User: The target is a helix-turn-helix DNA-binding protein from Methylobacter sp. S3L5C, or one domain of it: MKSIETYIEEVKKKLKLATYAQTMQHLGMPRQAWTKIQKGQGVSAKNAIRIASALNIDPAEVLAVSMALQAENNETRNLWLRIAKDYETDHEEAI

The starting design is a 65-residue minibinder: SREERMERELRRLRKLIRRFLRVVMAAENGGGDDEEDDEIEEELQRLLKRIQEAIEELIEDEKKQ

Co-folded model of the target and the binder:
């Protein structure tokens, strides 16, 4: 399953930043948020937009992944993951 | 068919999610007064409710076999 940590890793790689602290600073996110993201927590809609902008992808994809991580049951989680996958598949048009 | 109906509901849900995110982006860029902020907040709450209802309907529809 793709996670918010994966997106942050991609931002760091794309921008060639030396540290995750620099990556979080670039995104306008507090350093403490990185620790929570590594533990599998989601992000706000605002931060999903910032991450997606850095990667030039649909923020709805990132938000859907965040919602899946926060889901209370497997049915809701699987639905959000399906939604995220659908946005990822449609992303080709954004390029 | 049932599969076709669910796909239409998923497409509608994806459009609602994108609309919600556009309103979030507008709120972040806005320098409006209290009246404009209240209107944006009301729209955000309305869209969140519609998204939640759509999620619940899709899950409920999956249970109808």
């Amino acid at each position: 399953m793709k996670s918010i940590e994966t997106y942050i890793e991609e931002v760091k790689k794309k921008l060639k930043l030396a540290t995750y602290a620099q990556t979080m600073q670039h995104l306008g996110m507090p350093r403490q948020a990185w620790t929570k993201i590594q533990k599998g927590q989601g992000v706000s809609a605002k931060n999903a937009i910032r991450i997606a902008s850095a990667l030039n992808i649909d923020p709805a994809e990132v938000l859907a992944v965040s919602m899946a991580l926060q889901a209370e049951n497997n049915e809701t989680r699987n639905l959000w993951l399906r939604i995220a996958k659908d946005y990822e598949t449609d992303h080709e048009e954004a390029i | 068919s049932r599969e076709e109906r669910m796909e239409r509901e998923l497409r509608r849900l994806r459009k609602l999610i994108r609309r919600f995110l556009r309103v979030v982006m507008a709120a972040e860029n806005g320098g409006g007064d209290d009246e404009e902020d209240d209107e944006i907040e009301e729209e955000l709450q309305r869209l969140l409710k519609r998204i939640q209802e759509a999620i619940e309907e899709l899950i409920e529809d999956e249970k109808k076999q």

Where do they meet?

Reply: The binder's first helix lies across target A45, I49, P59, A60 and L63 and reaches I83, D86 and Y87. Its second helix covers target E75, T76, L79 and W80. Every structure and outcome here is computed, with no binding measured.

User: In the first helix, binder E28 touches target K46 and forms a salt bridge with R50. In the second, binder I55 rests on target L79 and W80. Could E28M/I55A cost the binder some grip?

Reply: No, the predicted grip tightens greatly, and this becomes the current lead. M28 lies against target K46 and I49, while A55 only grazes target L79. Nonpolar packing may suit position 28 better than a salt bridge, but neither change is tested alone.

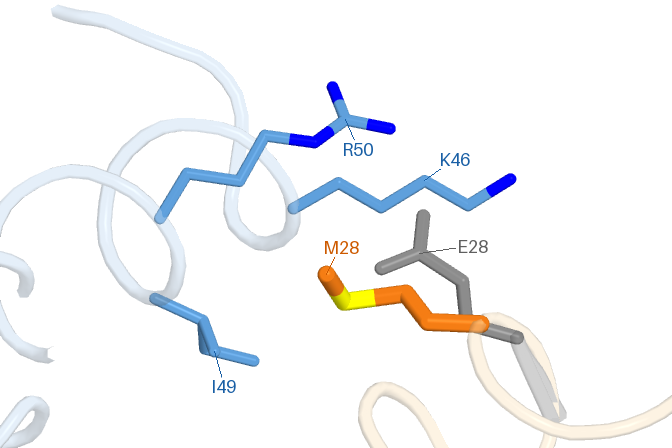
Binder E28M beside target K46, I49 and R50, with the old side chain gray, the new one orange and target residues blue. The close-ups each come from a single predicted structure, whose polar contacts are dashed; the text counts only contacts that most of the models share.

User: Binder R18, in the first helix, forms a salt bridge with target D58. How does R18V alter the interaction?

Reply: The modelled interaction is diminished, so the lead stands. Valine loses the bridge and just brushes target Y87, suggesting that the charge pair helps in this design.

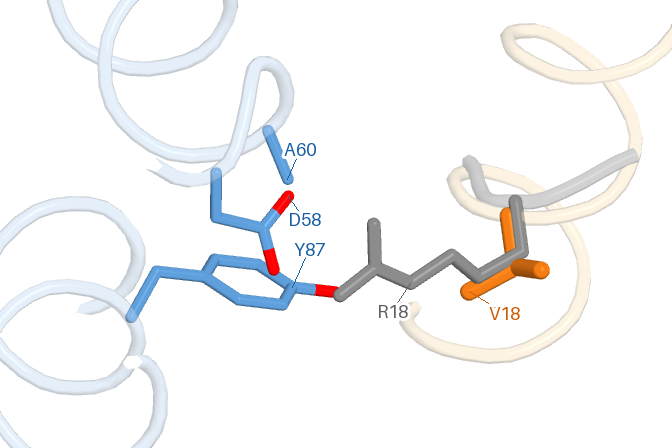
Binder R18V with target D58, A60 and Y87.

User: On the same helix, binder L13 touches target I83, and binder L21 nestles among target I49, P59, A60 and L63. Tell me if L13F/L21V compromises binding.

Reply: Yes, predicted binding suffers badly. F13 reaches target L79, W80 and I83, but V21 loses target L63. Valine may be too short for its site, or phenylalanine too bulky for its own.

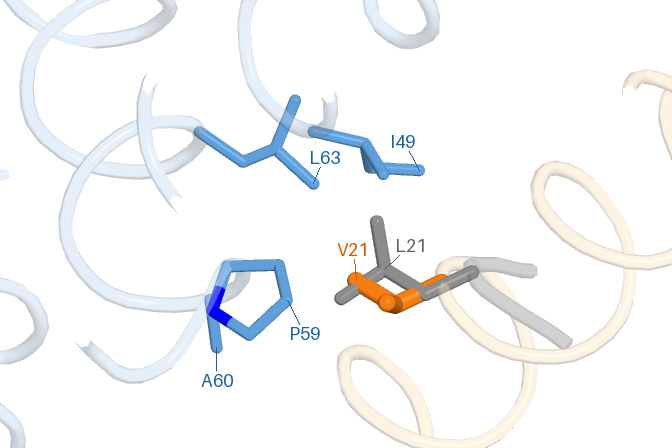
Binder L21V among target I49, P59, A60 and L63.

User: Binder R14, also in the first helix, pairs with the charge of target D86. Is R14H a poorer binder than the current lead?

Reply: No, it is predicted to bind better and becomes the lead. H14 hydrogen-bonds to target D86 and Y87 and packs against both, while binder R18 gains contact with target Y87. A compact polar ring seems to fit here better than a long, flexible cation.

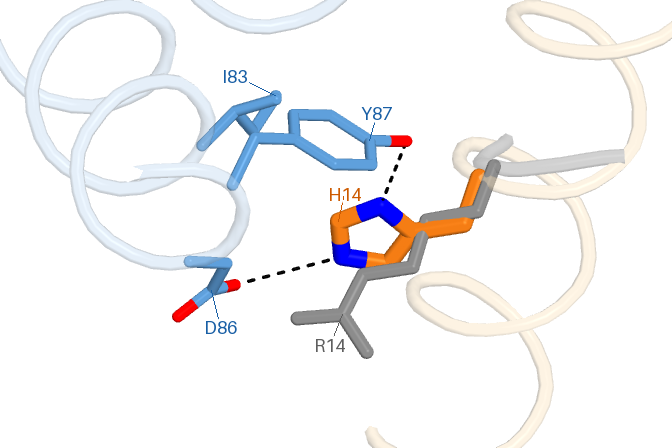
Binder R14H with target I83, D86 and Y87.

User: Further along, binder V24 touches target A45, K46 and I49, and binder M25 also meets I49. Could V24L/M25E loosen the grip?

Reply: No, the computed grip stays about as before, and the lead is kept. Both new side chains keep those partners. Glutamate can probably lay its carbon stem against target I49 while leaving its charge in water.

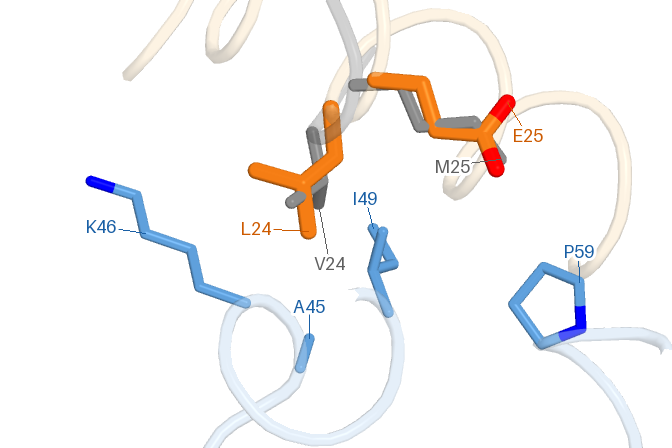
Binder V24L/M25E with target A45, K46, I49 and P59.

User: Binder F20, in the first helix, sits against target A45 and L63. State how F20Q alters the interaction.

Reply: The predicted interaction is greatly diminished. Q20 finds no lasting partner, and binder L13, H14 and V24 lose contacts too, although binder D37 and E41 gain polar links to target K46 and A45, respectively. A polar amide likely cannot replace the ring on this nonpolar patch.

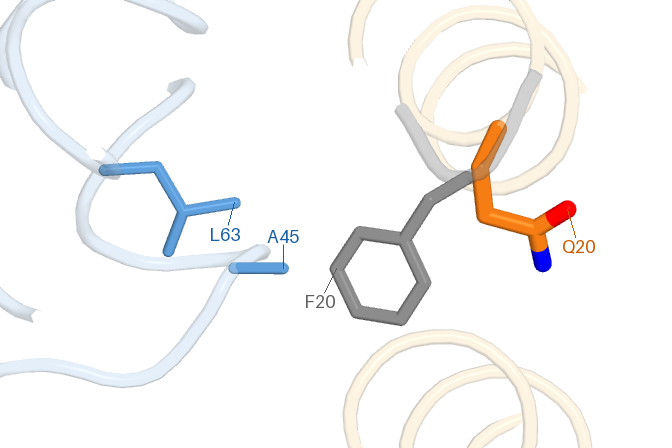
Binder F20Q with target A45 and L63.

User: On the second helix, binder I59 contacts target E75, T76 and L79. Does I59Y compromise binding?

Reply: Yes, severely, in the prediction. Of those partners, tyrosine keeps only E75, though binder A55 now meets target W80. The long, flat ring probably fits poorly where the branched isoleucine sits.

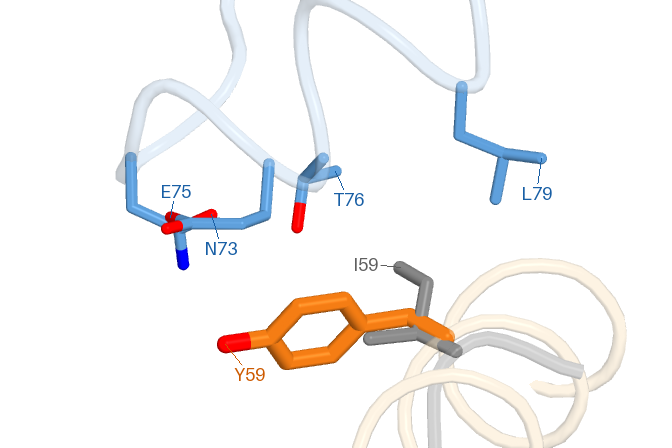
Binder I59Y with target N73, E75, T76 and L79.

User: Binder R18 now bridges to target D58 and leans on Y87. Is R18G a poorer binder than the lead?

Reply: No, it is predicted to be about equivalent, and the lead stays. Glycine gives up both contacts, so they appear dispensable. Valine's earlier setback comes before binder H14 is present, but the contacts do not explain the difference.

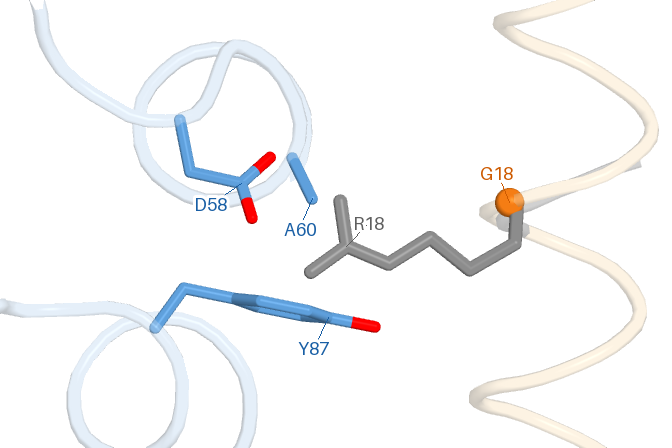
Binder R18G with target D58, A60 and Y87.

User: Binder L21 touches target I49, P59, A60 and L63, while binder V24 covers target A45, K46 and I49. Could L21A/V24M cost some grip?

Reply: Yes, the modelled grip loosens sharply. A21 retains only target P59, and M24 only target I49. Binder I17 picks up target A60 and I83, apparently too little to offset the packing lost at both positions.

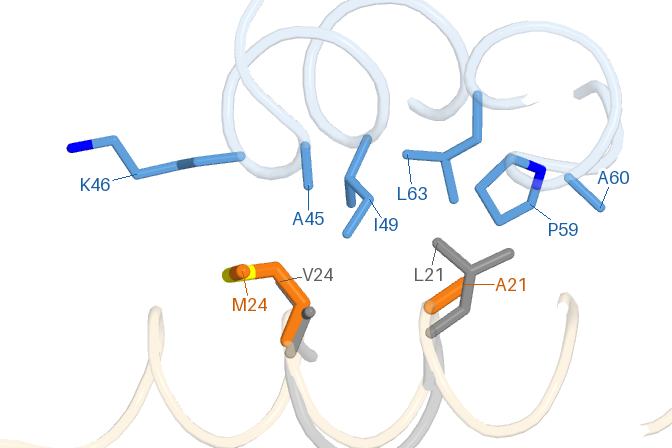
Binder L21A/V24M with target A45, K46, I49, P59, A60 and L63.

User: Binder K63, near the end of the second helix, only skims target E75. What does K63Q do to the interaction?

Reply: It leaves the predicted interaction essentially unaltered and is not adopted. Glutamine skims the same residue, suggesting that this edge position contributes little.

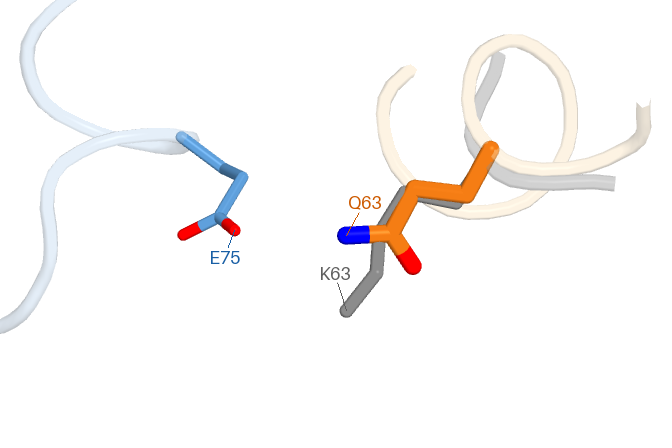
Binder K63Q beside target E75.

User: Binder R18 contacts target D58 and Y87, whereas binder L48, in the second helix, has no stable target partner. Tell me if R18G/L48Y compromises binding.

Reply: No, computed binding is about level, so the lead holds. G18 again loses its contacts, and Y48 reaches target M67. Since R18G alone is neutral, the added contact seems to bring little.

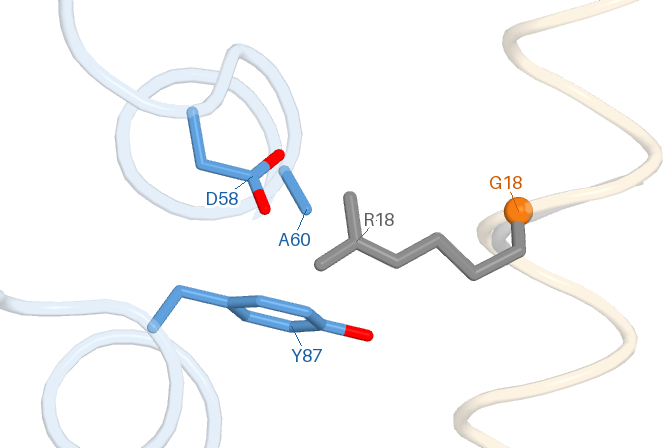
Binder R18G near target D58, A60 and Y87.

User: Binder I17, in the first helix, rests on target W80, and binder L21 fills the site around target I49 and L63. Is I17F/L21A a poorer binder than the lead?

Reply: Yes, it is predicted to be far poorer. F17 spreads over target A60, L63, A64, W80, I83 and Y87, while A21 hardly reaches target I49 and L63. The ring may fail to make up for the missing leucine, or may itself crowd the interface.

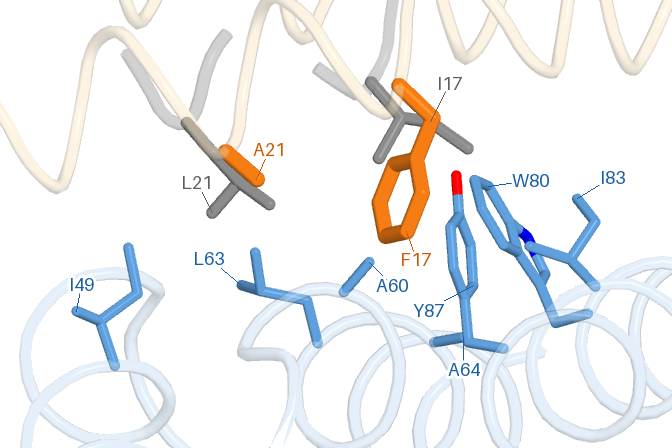
Binder I17F/L21A with target I49, A60, L63, A64, W80, I83 and Y87.

User: Binder I51 meets target W80 from the second helix. Could I51V weaken the grip?

Reply: No, the expected grip is much the same, and the lead is unchanged. Valine still touches W80, although binder L21 loses target P59. A slightly smaller nonpolar side chain seems sufficient.

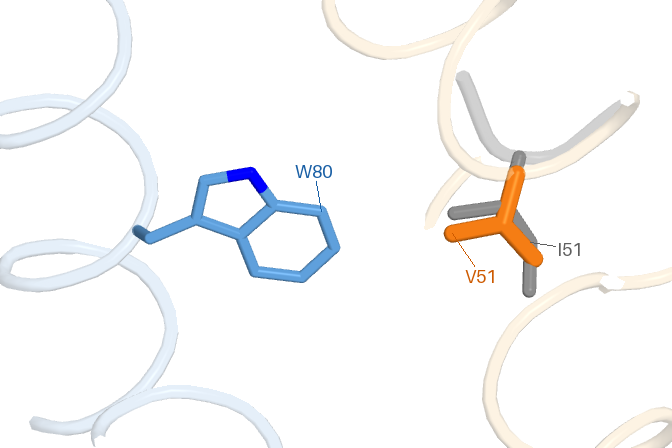
Binder I51V beside target W80.

User: Binder F20 covers target A45 and L63, and binder E62, in the second helix, forms a salt bridge with target R82. How does F20D/E62Y alter the interaction?

Reply: The predicted interaction is much diminished, and the binder's placement is too uncertain to read contacts from. A charge on the nonpolar patch is a plausible cause, in line with F20Q, but removing the salt bridge may contribute.

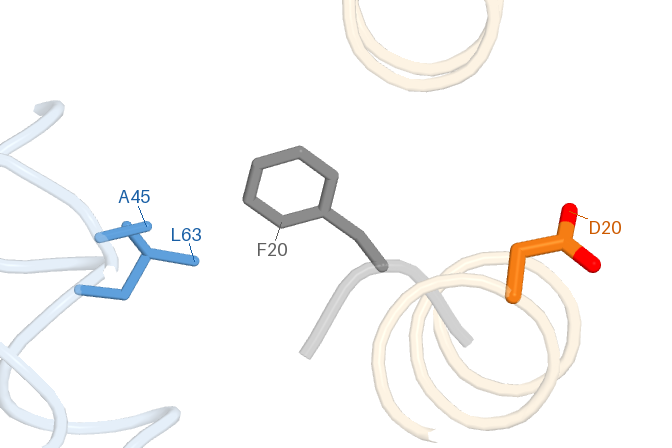
Binder F20D with target A45 and L63, the variant laid onto the earlier design's pose.

User: Binder H14 hydrogen-bonds to target D86 and Y87, and binder I51 touches target W80. Does H14R/I51R compromise binding?

Reply: Yes, modelled binding falls steeply. R14 regains its bridge to target D86, but R51 has no steady partner. The binder shifts, and its L58 and I59 come off target L79. Undoing the histidine likely costs something, and a charge beside target W80 may unseat the second helix.

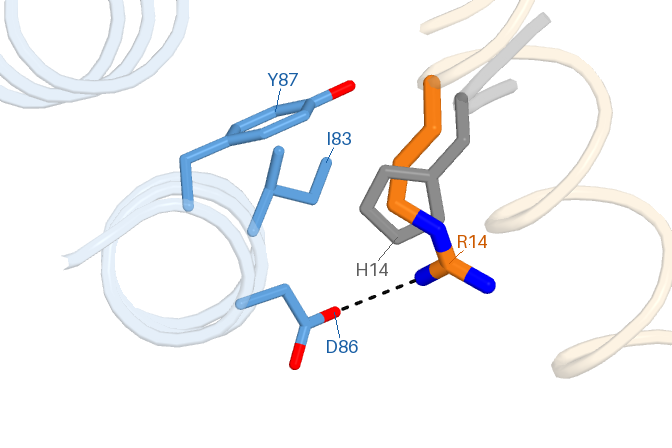
Binder H14R with target I83, D86 and Y87.

User: Binder L13 lies on target I83, and binder L21 on target I49, P59, A60 and L63. Is L13F/L21F a poorer binder than the lead?

Reply: Yes, far poorer by prediction, with no reliable bound arrangement. The rings may overfill spaces suited to leucine. Both rounds with L13F also change binder L21, so the effects cannot be separated.

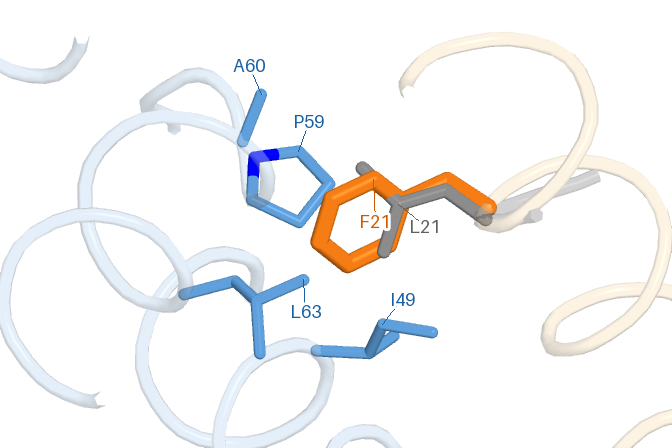
Binder L21F among target I49, P59, A60 and L63.

User: With binder R18 on target D58 and Y87, and binder L21 in that same nonpolar site, could R18D/L21T cost some grip?

Reply: Yes, the predicted grip loosens greatly. D18 touches and hydrogen-bonds to target Y87, while T21 keeps target P59 and A60 but loses I49 and L63. Smaller, more polar threonine is a likely cause, though aspartate could also repel target D58.

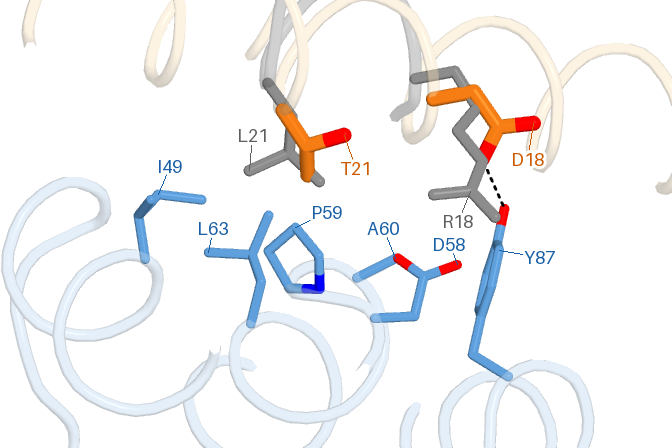
Binder R18D/L21T with target I49, D58, P59, A60, L63 and Y87.

User: Binder R18 pairs with target D58 and touches Y87, and binder I51 meets target W80. State how R18F/I51M alters the interaction.

Reply: The computed interaction is about unaltered, and the lead remains. F18 makes no lasting contact, while M51 stays on target W80. Binder L48 and A55 gain target M67 and W80, respectively. Position 51 seems to accept different nonpolar shapes.

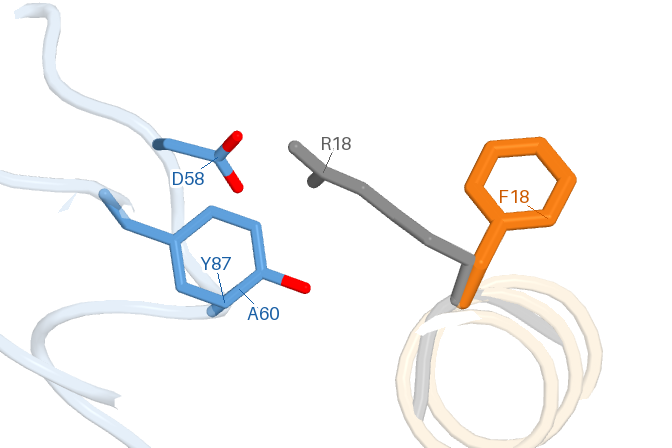
Binder R18F with target D58, A60 and Y87.

User: Binder I17 touches target W80, and binder L21 contacts target I49, P59, A60 and L63. Tell me if I17V/L21E compromises binding.

Reply: Yes, predicted binding is heavily compromised, and no trustworthy placement emerges. Burying glutamate among nonpolar residues is probably costly, though the shorter V17 may share the blame.

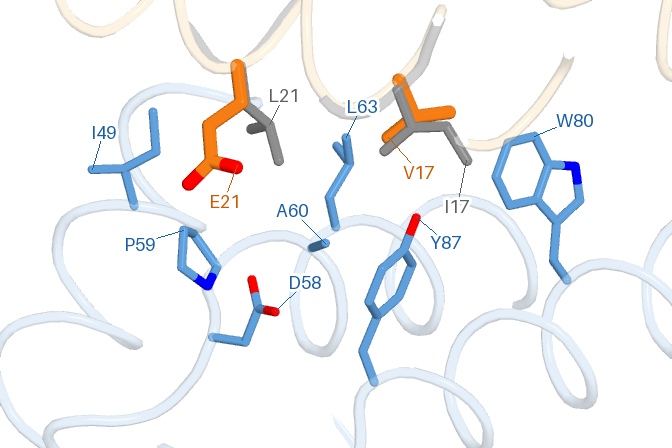
Binder I17V/L21E with target I49, D58, P59, A60, L63, W80 and Y87, the variant laid onto the earlier design's pose.

User: Which design comes out best overall?

Reply: The one carrying R14H/E28M/I55A, which has a confidently modelled interface and is predicted to bind far better than the start: SREERMERELRRLHKLIRRFLRVVMAAMNGGGDDEEDDEIEEELQRLLKRIQEAAEELIEDEKKQ

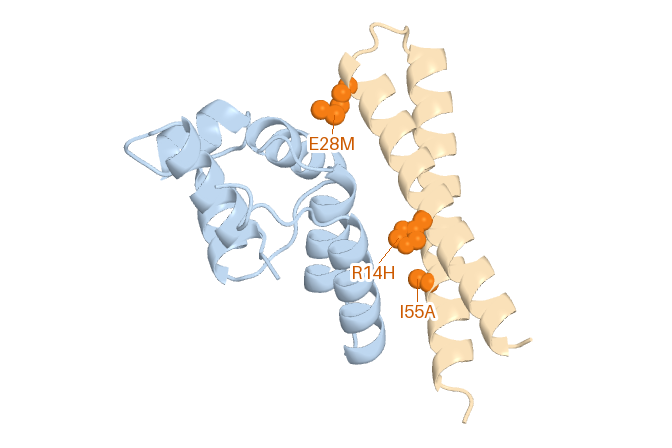
The whole final complex, target pale blue and binder pale orange, with side chains that differ from the start as orange spheres.

User: What does this target want from a binder?

Reply: The predictions favor a closely fitted nonpolar core, with binder F20 on target A45 and L63, and binder L21 among target I49, P59, A60 and L63. Every variant replacing that leucine fares far worse, though always alongside another change. Binder V24 and M28 extend the packing over target K46 and I49, while binder L13 and I17 meet target I83 and W80. At binder position 14, histidine is favored over arginine against target D86 and Y87.

On the second helix, the predictions favor binder I59 against target T76 and L79, and a nonpolar side chain at 51 against target W80, with alanine sufficient at 55. Binder positions 25, 48 and 63 tolerate the changes tried, and 18 accepts glycine or phenylalanine once H14 is present. They argue against polar or charged residues at binder 20 and 21, a smaller or bulkier side chain at 21, arginine at 51 and tyrosine at 59.